Interviewer: The target is a putative quinol monooxygenase from Pontibacter, possibly just one domain of it, and the binder is a nanobody.

Target sequence: MLYIIGIIKIQSEAIETLLALFEPLVSATRLEPGCHRYEVHRTTSDPAVFIMMEEFQSEEDFQAHSQSEHFQKFASSIQPLLAEPLQIYITQQIF

Starting nanobody, numbered sequentially along the chain: QVQLVESGGGSVQAGGSLRLSCAASGYTSSIGTIGWFRQAPGKEREGVAALTSIIGIPYYADSVKGRFTVSLDNAKNTVYLQMNSLKPEDTALYYCAALRSFNLLEFMRGEVDYWGQGTQVTVSA

Computed backbone of the complex, before any changes:
Amino acid sequence: MLYIIGIIKIQSEAIETLLALFEPLVSATRLEPGCHRYEVHRTTSDPAVFIMMEEFQSEEDFQAHSQSEHFQKFASSIQPLLAEPLQIYITQQIF
Amino acid sequence: QVQLVESGGGSVQAGGSLRLSCAASGYTSSIGTIGWFRQAPGKEREGVAALTSIIGIPYYADSVKGRFTVSLDNAKNTVYLQMNSLKPEDTALYYCAALRSFNLLEFMRGEVDYWGQGTQVTVSA
Repeated sequence: MLYIIGIIKIQSEAIETLLALFEPLVSATRLEPGCHRYEVHRTTSDPAVFIMMEEFQSEEDFQAHSQSEHFQKFASSIQPLLAEPLQIYITQQIF
Repeated sequence: QVQLVESGGGSVQAGGSLRLSCAASGYTSSIGTIGWFRQAPGKEREGVAALTSIIGIPYYADSVKGRFTVSLDNAKNTVYLQMNSLKPEDTALYYCAALRSFNLLEFMRGEVDYWGQGTQVTVSA
């Protein structure tokens, strides 16, 4: 099981655009056979900061996700809207 | 260990283009983030462009957005920087760099594990 935390800080004027982009991304990703968890959380302290909480069966399943049409469409759309570089953590459960 | 070897630097007139290459060798499976820095004379080294090897979302410094494109060929372990519409302000020593994590924010701050030797880019007015 591959556990992923992603942190997205978006330009404040692009928040509504990002919210609209999340909907088809999440819907399609949850249909992927290797996807066990795919959630978008917004921080309570900064409305422009979003945290992705993801679980994939394997690295191969995450690779397939990253190359999917729905992910590539999302990625190309948000790239110019980022307020800062992405932070991505690949983790394993220890407790 | 990872070794990074840059090539493609040179001199060009303003408005011209150059393509930099960085070949990675050694324990390249450990590279999570790879990209480019530059240092102009008398200035601090600054992050230019980077991407992660696992997700294809690049990040660019504001000064190069729309003019520079970073890309990665995983099969060749080679990262490229396509530099278009070059300006004299782009004159700098350009470094390839790599970070074992997938954290573009850490990378752009200069918190990297491996540096190349650098390749000079000179843009004439």

Where is the site?

Designer: It spans target helices carrying Phe62, Phe71, Ala75 and Gln79, a loop from Leu82 to Leu86, and a strand from Gln87 to Ile90. The nanobody's CDR2 meets the helices and loop, while CDR3 follows the loop into the strand. All structures and binding effects here are predictions, not measurements, and may be mistaken.

Interviewer: Each mutant is made from the best design so far and compared with it. How does I54T, in CDR2, fare?

Designer: It is computed to be unfavorable. The binder's Ile54 rests against target Phe62, and its backbone hydrogen-bonds to Ser66. The mutant has no reliable placement, but threonine is smaller and more polar, probably a poorer partner for an aromatic ring.

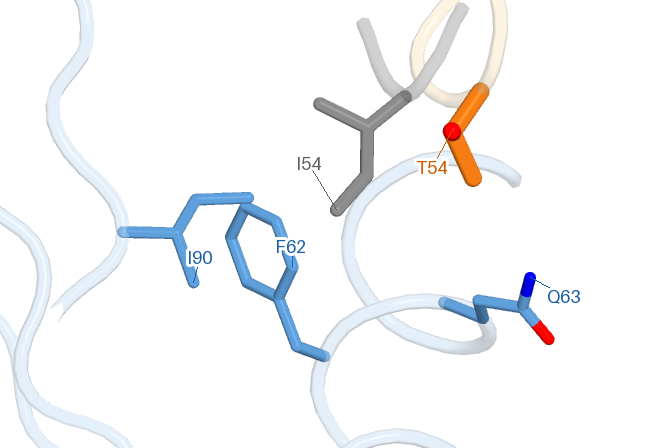
I54T near target Phe62, Gln63 and Ile90, with the old side chain gray, the new one orange and target residues blue. Here and below, any dashes link polar atoms that lie close in one sampled model; the text follows the consensus of the predictions, so the two can differ.

Interviewer: What about L105N, in CDR3?

Designer: That swap is computed to be strongly unfavorable. The binder's Leu105 lies against target Pro85 and Gln87 and makes a backbone hydrogen bond with Leu86. No dependable complex emerges with asparagine, whose polar amide likely cannot replace leucine's hydrocarbon surface over the proline.

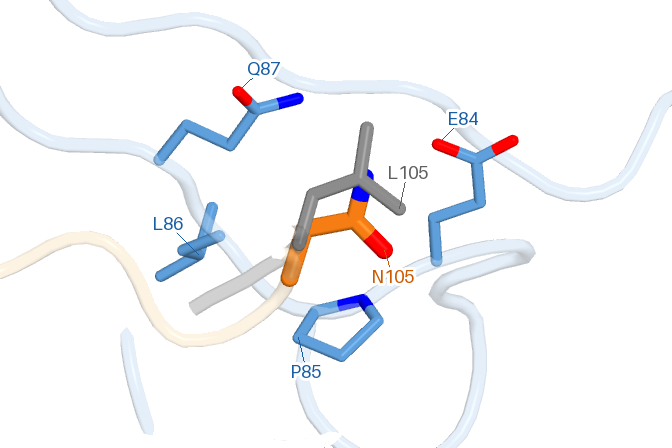
L105N with target Glu84, Pro85, Leu86 and Gln87.

Interviewer: And I54L+M108W, one swap in each of those loops?

Designer: The pair is computed to be favorable and becomes the best design so far. Leu54 keeps target Phe62 and reaches Ile90, though the bond to Ser66 goes. The binder's Trp108 touches target Pro85, as methionine did. Broader nonpolar contact could explain the gain, but neither swap can be credited alone.

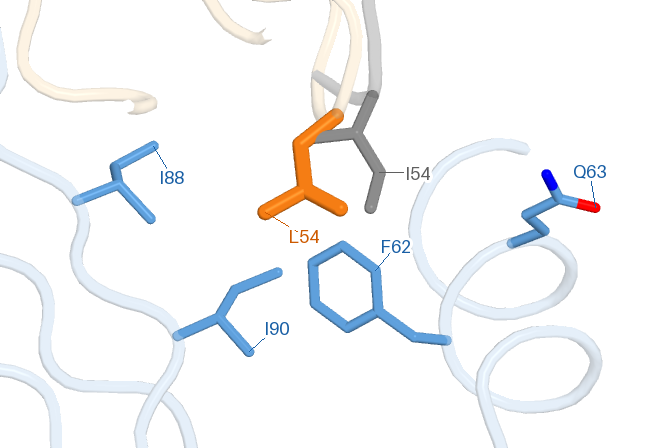
I54L with target Phe62, Gln63, Ile88 and Ile90.

Interviewer: What happens with I55V+F102Y?

Designer: Together they are computed to be favorable, and both carry forward. In CDR2, Val55 retains isoleucine's target partners, Phe62, Phe71 and Ile88. In CDR3, Tyr102 lies against Ile88 and Ile90 and keeps phenylalanine's backbone bond with Ile88. The binder's Leu54 now also touches Ile88, so the fit may be snugger, though the contacts don't single out either swap.

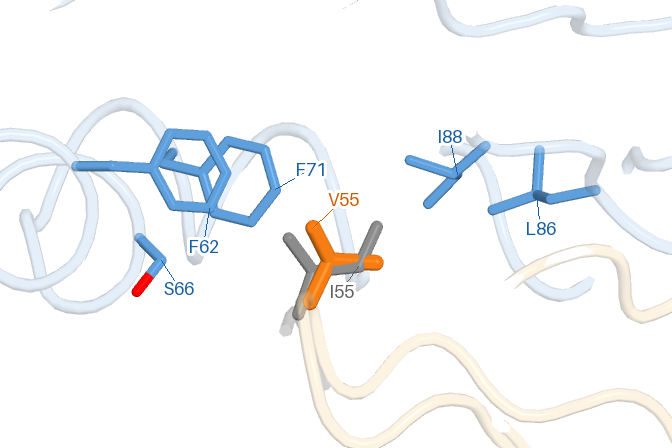
I55V with target Phe62, Ser66, Phe71, Leu86 and Ile88.

Interviewer: How does P58Q do, in CDR2?

Designer: It is computed to be highly unfavorable. The binder's Pro58 rests against target Gln79, whereas glutamine makes only a backbone hydrogen bond there. Leu54 trades target Ile88 and Ile90 for Gln63 and Ser66, and Val55 also meets Ser66. Proline's rigid ring may hold CDR2 where it can reach the nonpolar strand residues.

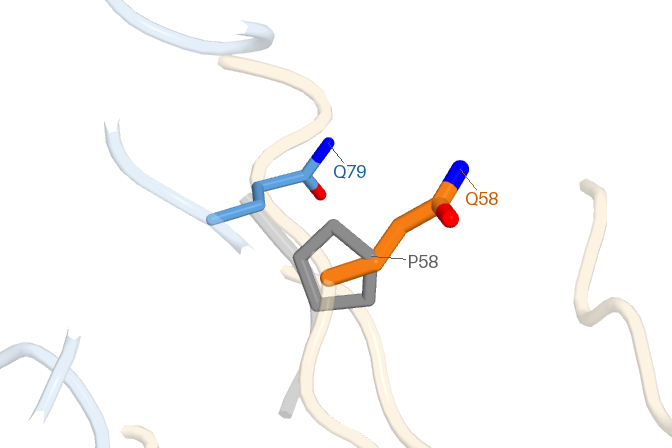
P58Q with target Gln79.

Interviewer: Suppose we take I57L+N103L?

Designer: This mutant is computed to be very unfavorable. In CDR2, Ile57 nestles among target Ala75, Gln79 and Leu86. In CDR3, Asn103 hydrogen-bonds to target Gln87 and Tyr89. The new binding geometry is uncertain. Leucine cannot make asparagine's side-chain bonds, and it branches differently from isoleucine, so either swap could be responsible.

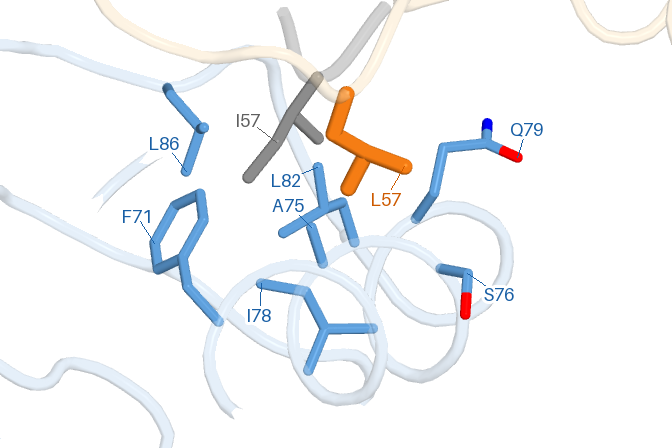
I57L laid onto the earlier design's pose, with target residues including Ala75, Gln79 and Leu86.

Interviewer: And I57Y+Y102L?

Designer: The combination is computed to be markedly unfavorable, with no trustworthy bound arrangement. Tyrosine may crowd the space Ile57 fills beside target Ala75 and Leu86, while leucine at 102 removes the ring covering target Ile88 and Ile90. The two effects can't be separated.

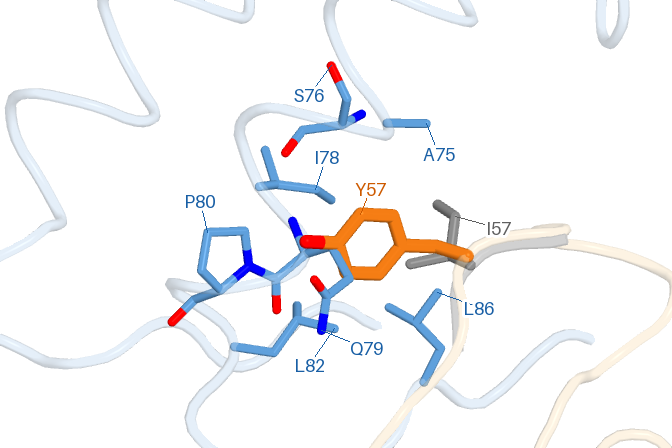
I57Y laid onto the earlier design's pose, with target residues including Ala75, Ile78, Gln79 and Leu86.

Interviewer: What does L99K do, near the start of CDR3?

Designer: It is computed to be favorable, so Lys99 joins the best design so far. Neither leucine nor lysine makes lasting contact with the target. Elsewhere, the binder's Ile57 gains target Ile78 and Val55 loses Ile88. These contacts don't explain the gain; an indirect effect on loop shape is possible.

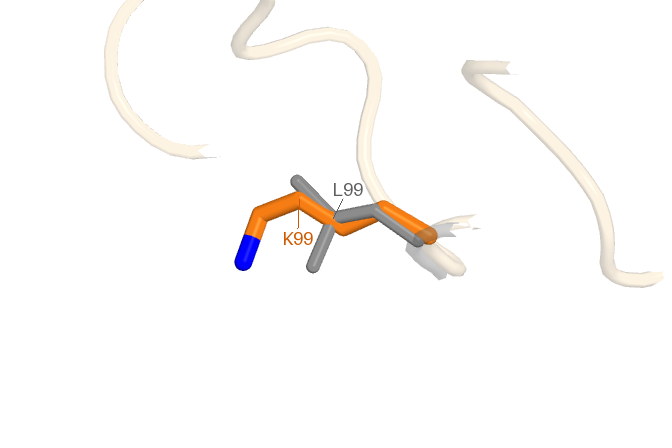
L99K, with no target residue close enough to be drawn.

Interviewer: How about L54V+Y59L, both in CDR2?

Designer: They are computed to be strongly unfavorable. The binder's Leu54 spans target Phe62, Ile88 and Ile90, while Tyr59 lies along Leu82 through Pro85 and hydrogen-bonds to the backbone of Ala83. The mutant can't be placed with confidence. Both side chains shrink and the hydroxyl disappears, so lost coverage at either position is plausible.

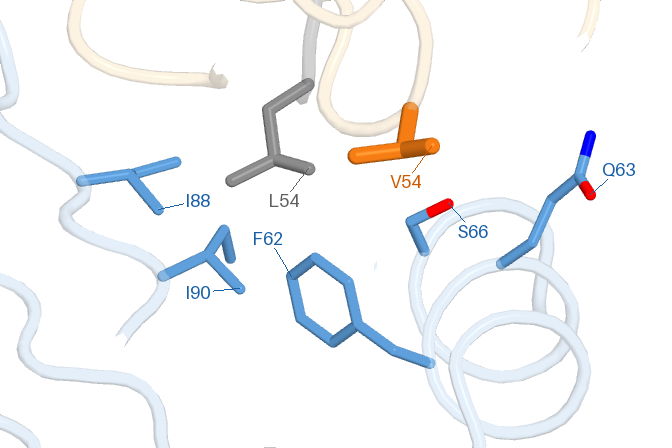
L54V with target Phe62, Gln63, Ser66, Ile88 and Ile90.

Interviewer: And T52D, also in CDR2?

Designer: This swap is computed to be favorable and is kept. Threonine and aspartate both only graze target Ile88, and the binder's Leu54 loses its contact with that residue. Nothing in the contacts accounts for the improvement, and no salt bridge to the target appears.

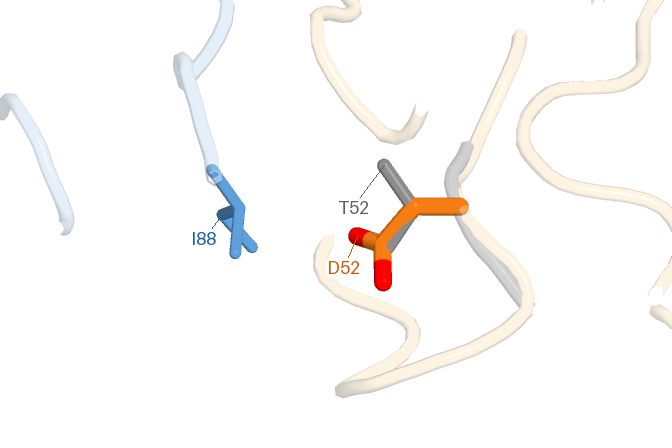
T52D with target Ile88.

Interviewer: What comes of Y59N+Y102F?

Designer: The effect is computed to be very unfavorable, and the complex is poorly defined. Phenylalanine at 102 was compatible with the starting interface, so I suspect Asn59, which is probably too short to cover target Leu82, Glu84 and Pro85 as tyrosine does. This pair doesn't isolate it, though.

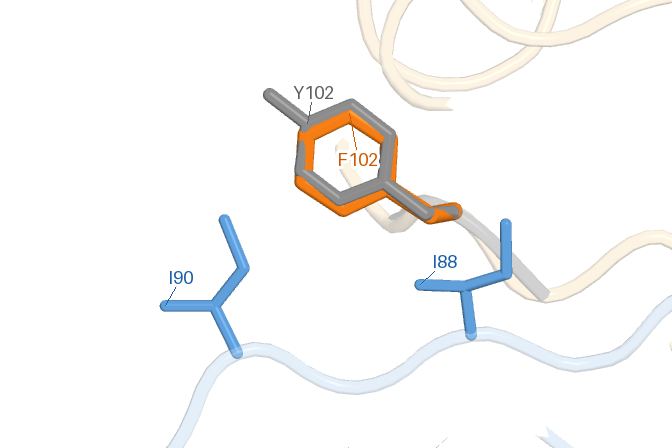
Y102F laid onto the earlier design's pose, with target Ile88 and Ile90.

Interviewer: Where does I57A+L104P land?

Designer: It is computed to be heavily unfavorable, with no convincing placement. Alanine would leave much of Ile57's space empty. In CDR3, Leu104 touches target Pro85 and shares a backbone hydrogen bond with Leu86. Proline lacks an amide hydrogen and restricts the backbone, which could disturb that pairing. Either swap might be enough.

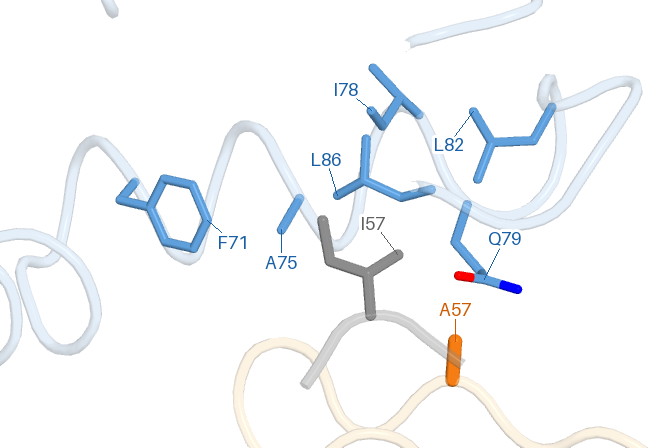
I57A with target residues including Ala75, Gln79 and Leu86.

Interviewer: What about L105Y?

Designer: Tyrosine there is computed to be unfavorable. It keeps Leu105's contacts with target Glu84 and Gln87 and the backbone bond with Leu86, but loses Pro85. Taken with the asparagine result, this suggests the position needs a nonpolar side chain shaped to sit against that proline.

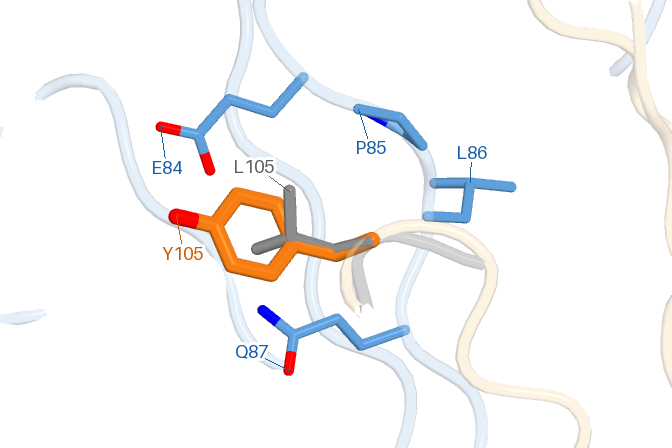
L105Y with target Glu84, Pro85, Leu86 and Gln87.

Interviewer: And N103F?

Designer: On its own it is computed to be sharply unfavorable. The mutant's position on the target is unresolved, but phenylalanine cannot reproduce Asn103's side-chain hydrogen bonding to target Gln87 and Tyr89, and it adds bulk. A small polar residue seems to suit this spot, which also fits the earlier mutant containing N103L.

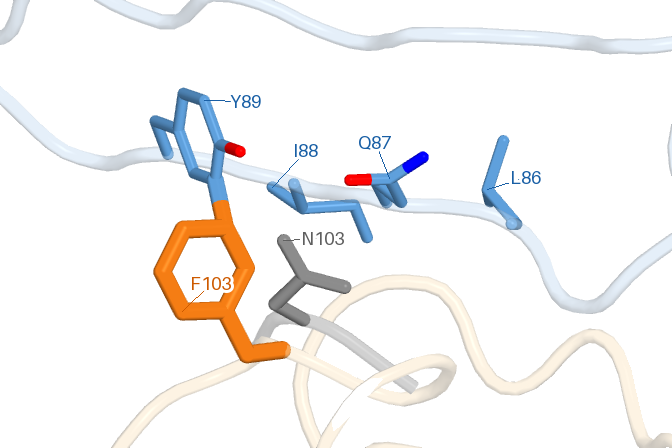
N103F with target Leu86, Gln87, Ile88 and Tyr89.

Interviewer: How does L54I+Y59W compare?

Designer: It is computed to be about neutral, so the best design so far stands. Ile54 keeps target Phe62 and Ile90 and adds Ile88, which Val55 also regains. Trp59 covers target Leu82 through Pro85 but lacks tyrosine's hydrogen bond to Ala83, and the binder's Leu105 loses its backbone bond with Leu86. Extra surface contact may offset the lost bonds.

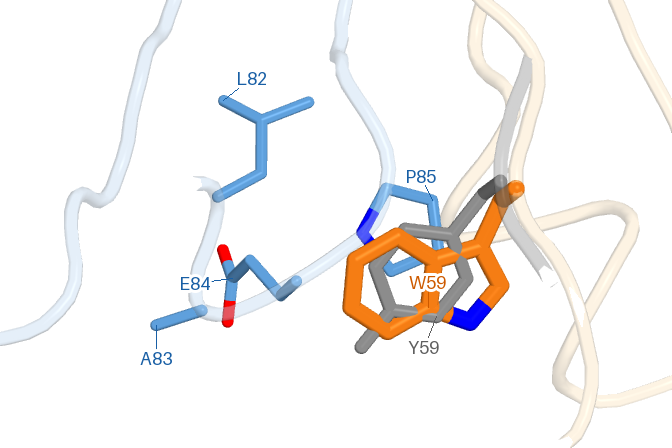
Y59W with target Leu82, Ala83, Glu84 and Pro85.

Interviewer: What about D52Y+L105W?

Designer: These swaps are computed to be strongly unfavorable, and no credible complex results. Tryptophan may fit poorly where Leu105 meets target Glu84, Pro85 and Gln87, as tyrosine seems to. But replacing Asp52, at the fringe of target Ile88, adds bulk and undoes an earlier gain, so the cause is ambiguous.

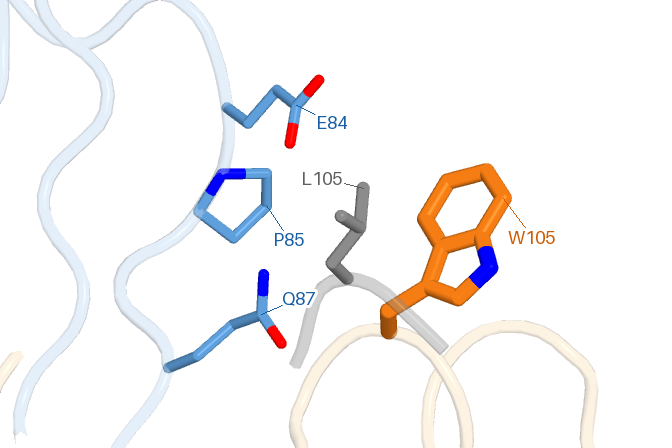
L105W with target Glu84, Pro85 and Gln87.

Interviewer: And Y59P?

Designer: That one is computed to be very unfavorable. Proline keeps only target Pro85, giving up Leu82, Glu84 and the hydrogen bond to Ala83. The binder's Pro58 also loses Gln79 and Leu105 loses Pro85, although Val55 regains Ile88. A large aromatic at 59 appears to cover the target loop and help seat the residues around it.

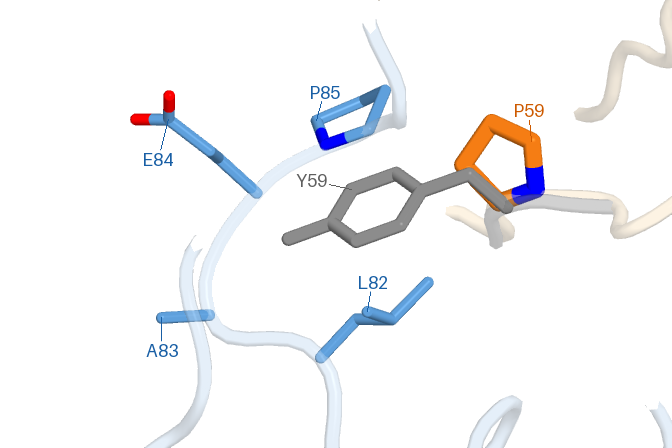
Y59P with target Leu82, Ala83, Glu84 and Pro85.

Interviewer: How does V55F+N103F turn out?

Designer: It is computed to be highly unfavorable, and its binding mode is unclear. Phenylalanine could crowd target Phe62 and Phe71, where Val55 sits. However, N103F already carries a large predicted penalty alone, so this says little about position 55.

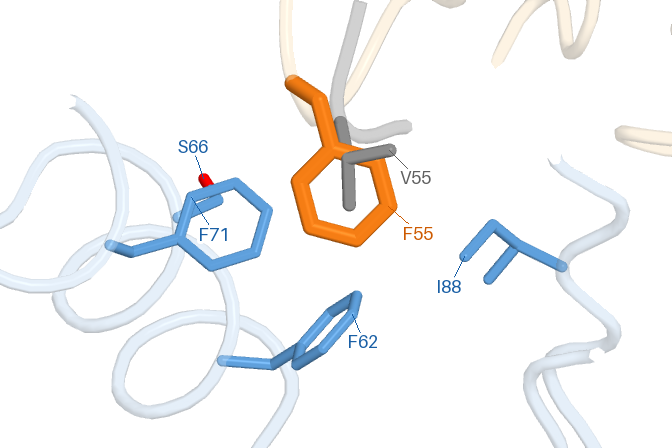
V55F with target Phe62, Ser66, Phe71 and Ile88.

Interviewer: What about L54P+Y59G?

Designer: The pair is computed to be deeply unfavorable, without a dependable structure. Proline would likely shorten the reach of position 54 toward target Phe62 and Ile90, and glycine removes the whole Tyr59 side chain from the target loop. Both could also reshape CDR2, and their shares are unknown.

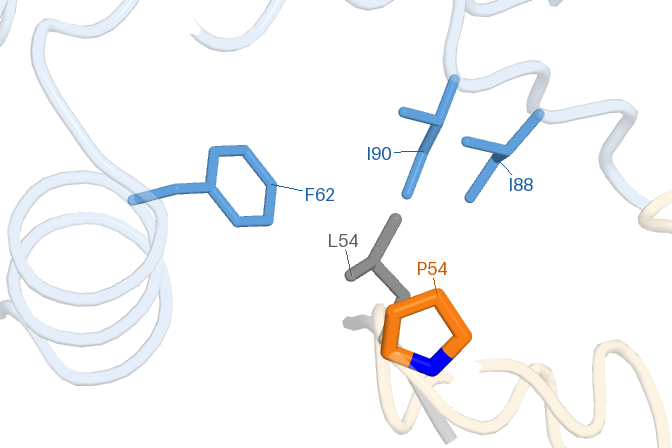
L54P laid onto the earlier design's pose, with target Phe62, Ile88 and Ile90.

Interviewer: Which design is best overall?

Designer: The one carrying T52D+I54L+I55V+L99K+F102Y+M108W. It is computed to be far more favorable than the start, with a confidently predicted interface.

Final sequence: QVQLVESGGGSVQAGGSLRLSCAASGYTSSIGTIGWFRQAPGKEREGVAALDSLVGIPYYADSVKGRFTVSLDNAKNTVYLQMNSLKPEDTALYYCAAKRSYNLLEFWRGEVDYWGQGTQVTVSA

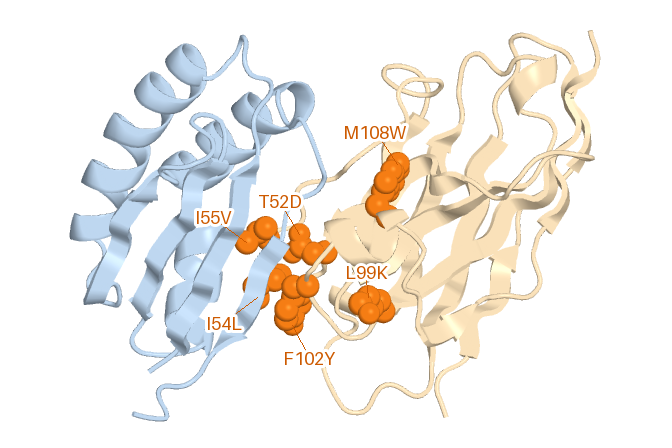
The whole final complex, with the target pale blue, the binder pale orange and side chains that differ from the start as orange spheres.

Interviewer: So what does this target want from a binder?

Designer: The predictions favor nonpolar contact around backbone pairing with its loop and strand. In CDR2, that means leucine or isoleucine at 54 against target Phe62 and Ile90, a compact Val55 against Phe62 and Phe71, and Pro58 beside Gln79. Position 59 calls for a large aromatic over the loop, with tyrosine also bonding to Ala83. Ile57, between Ala75 and Leu86, looks worth keeping, though it is only changed in pairs.

In CDR3, they favor an aromatic at 102 over target Ile88 and Ile90, Asn103 for hydrogen bonds to Gln87 and Tyr89, and Leu104, Leu105 and Trp108 around Pro85. The backbone bonds from binder 102 to target Ile88, and from 104 and 105 to Leu86, should be preserved. Asp52 and Lys99 help in the predictions, for reasons the contacts don't reveal.

The clearest things to avoid are threonine at 54, glutamine at 58, proline at 59, phenylalanine at 103, and asparagine or tyrosine at 105, since each is computed to be unfavorable on its own.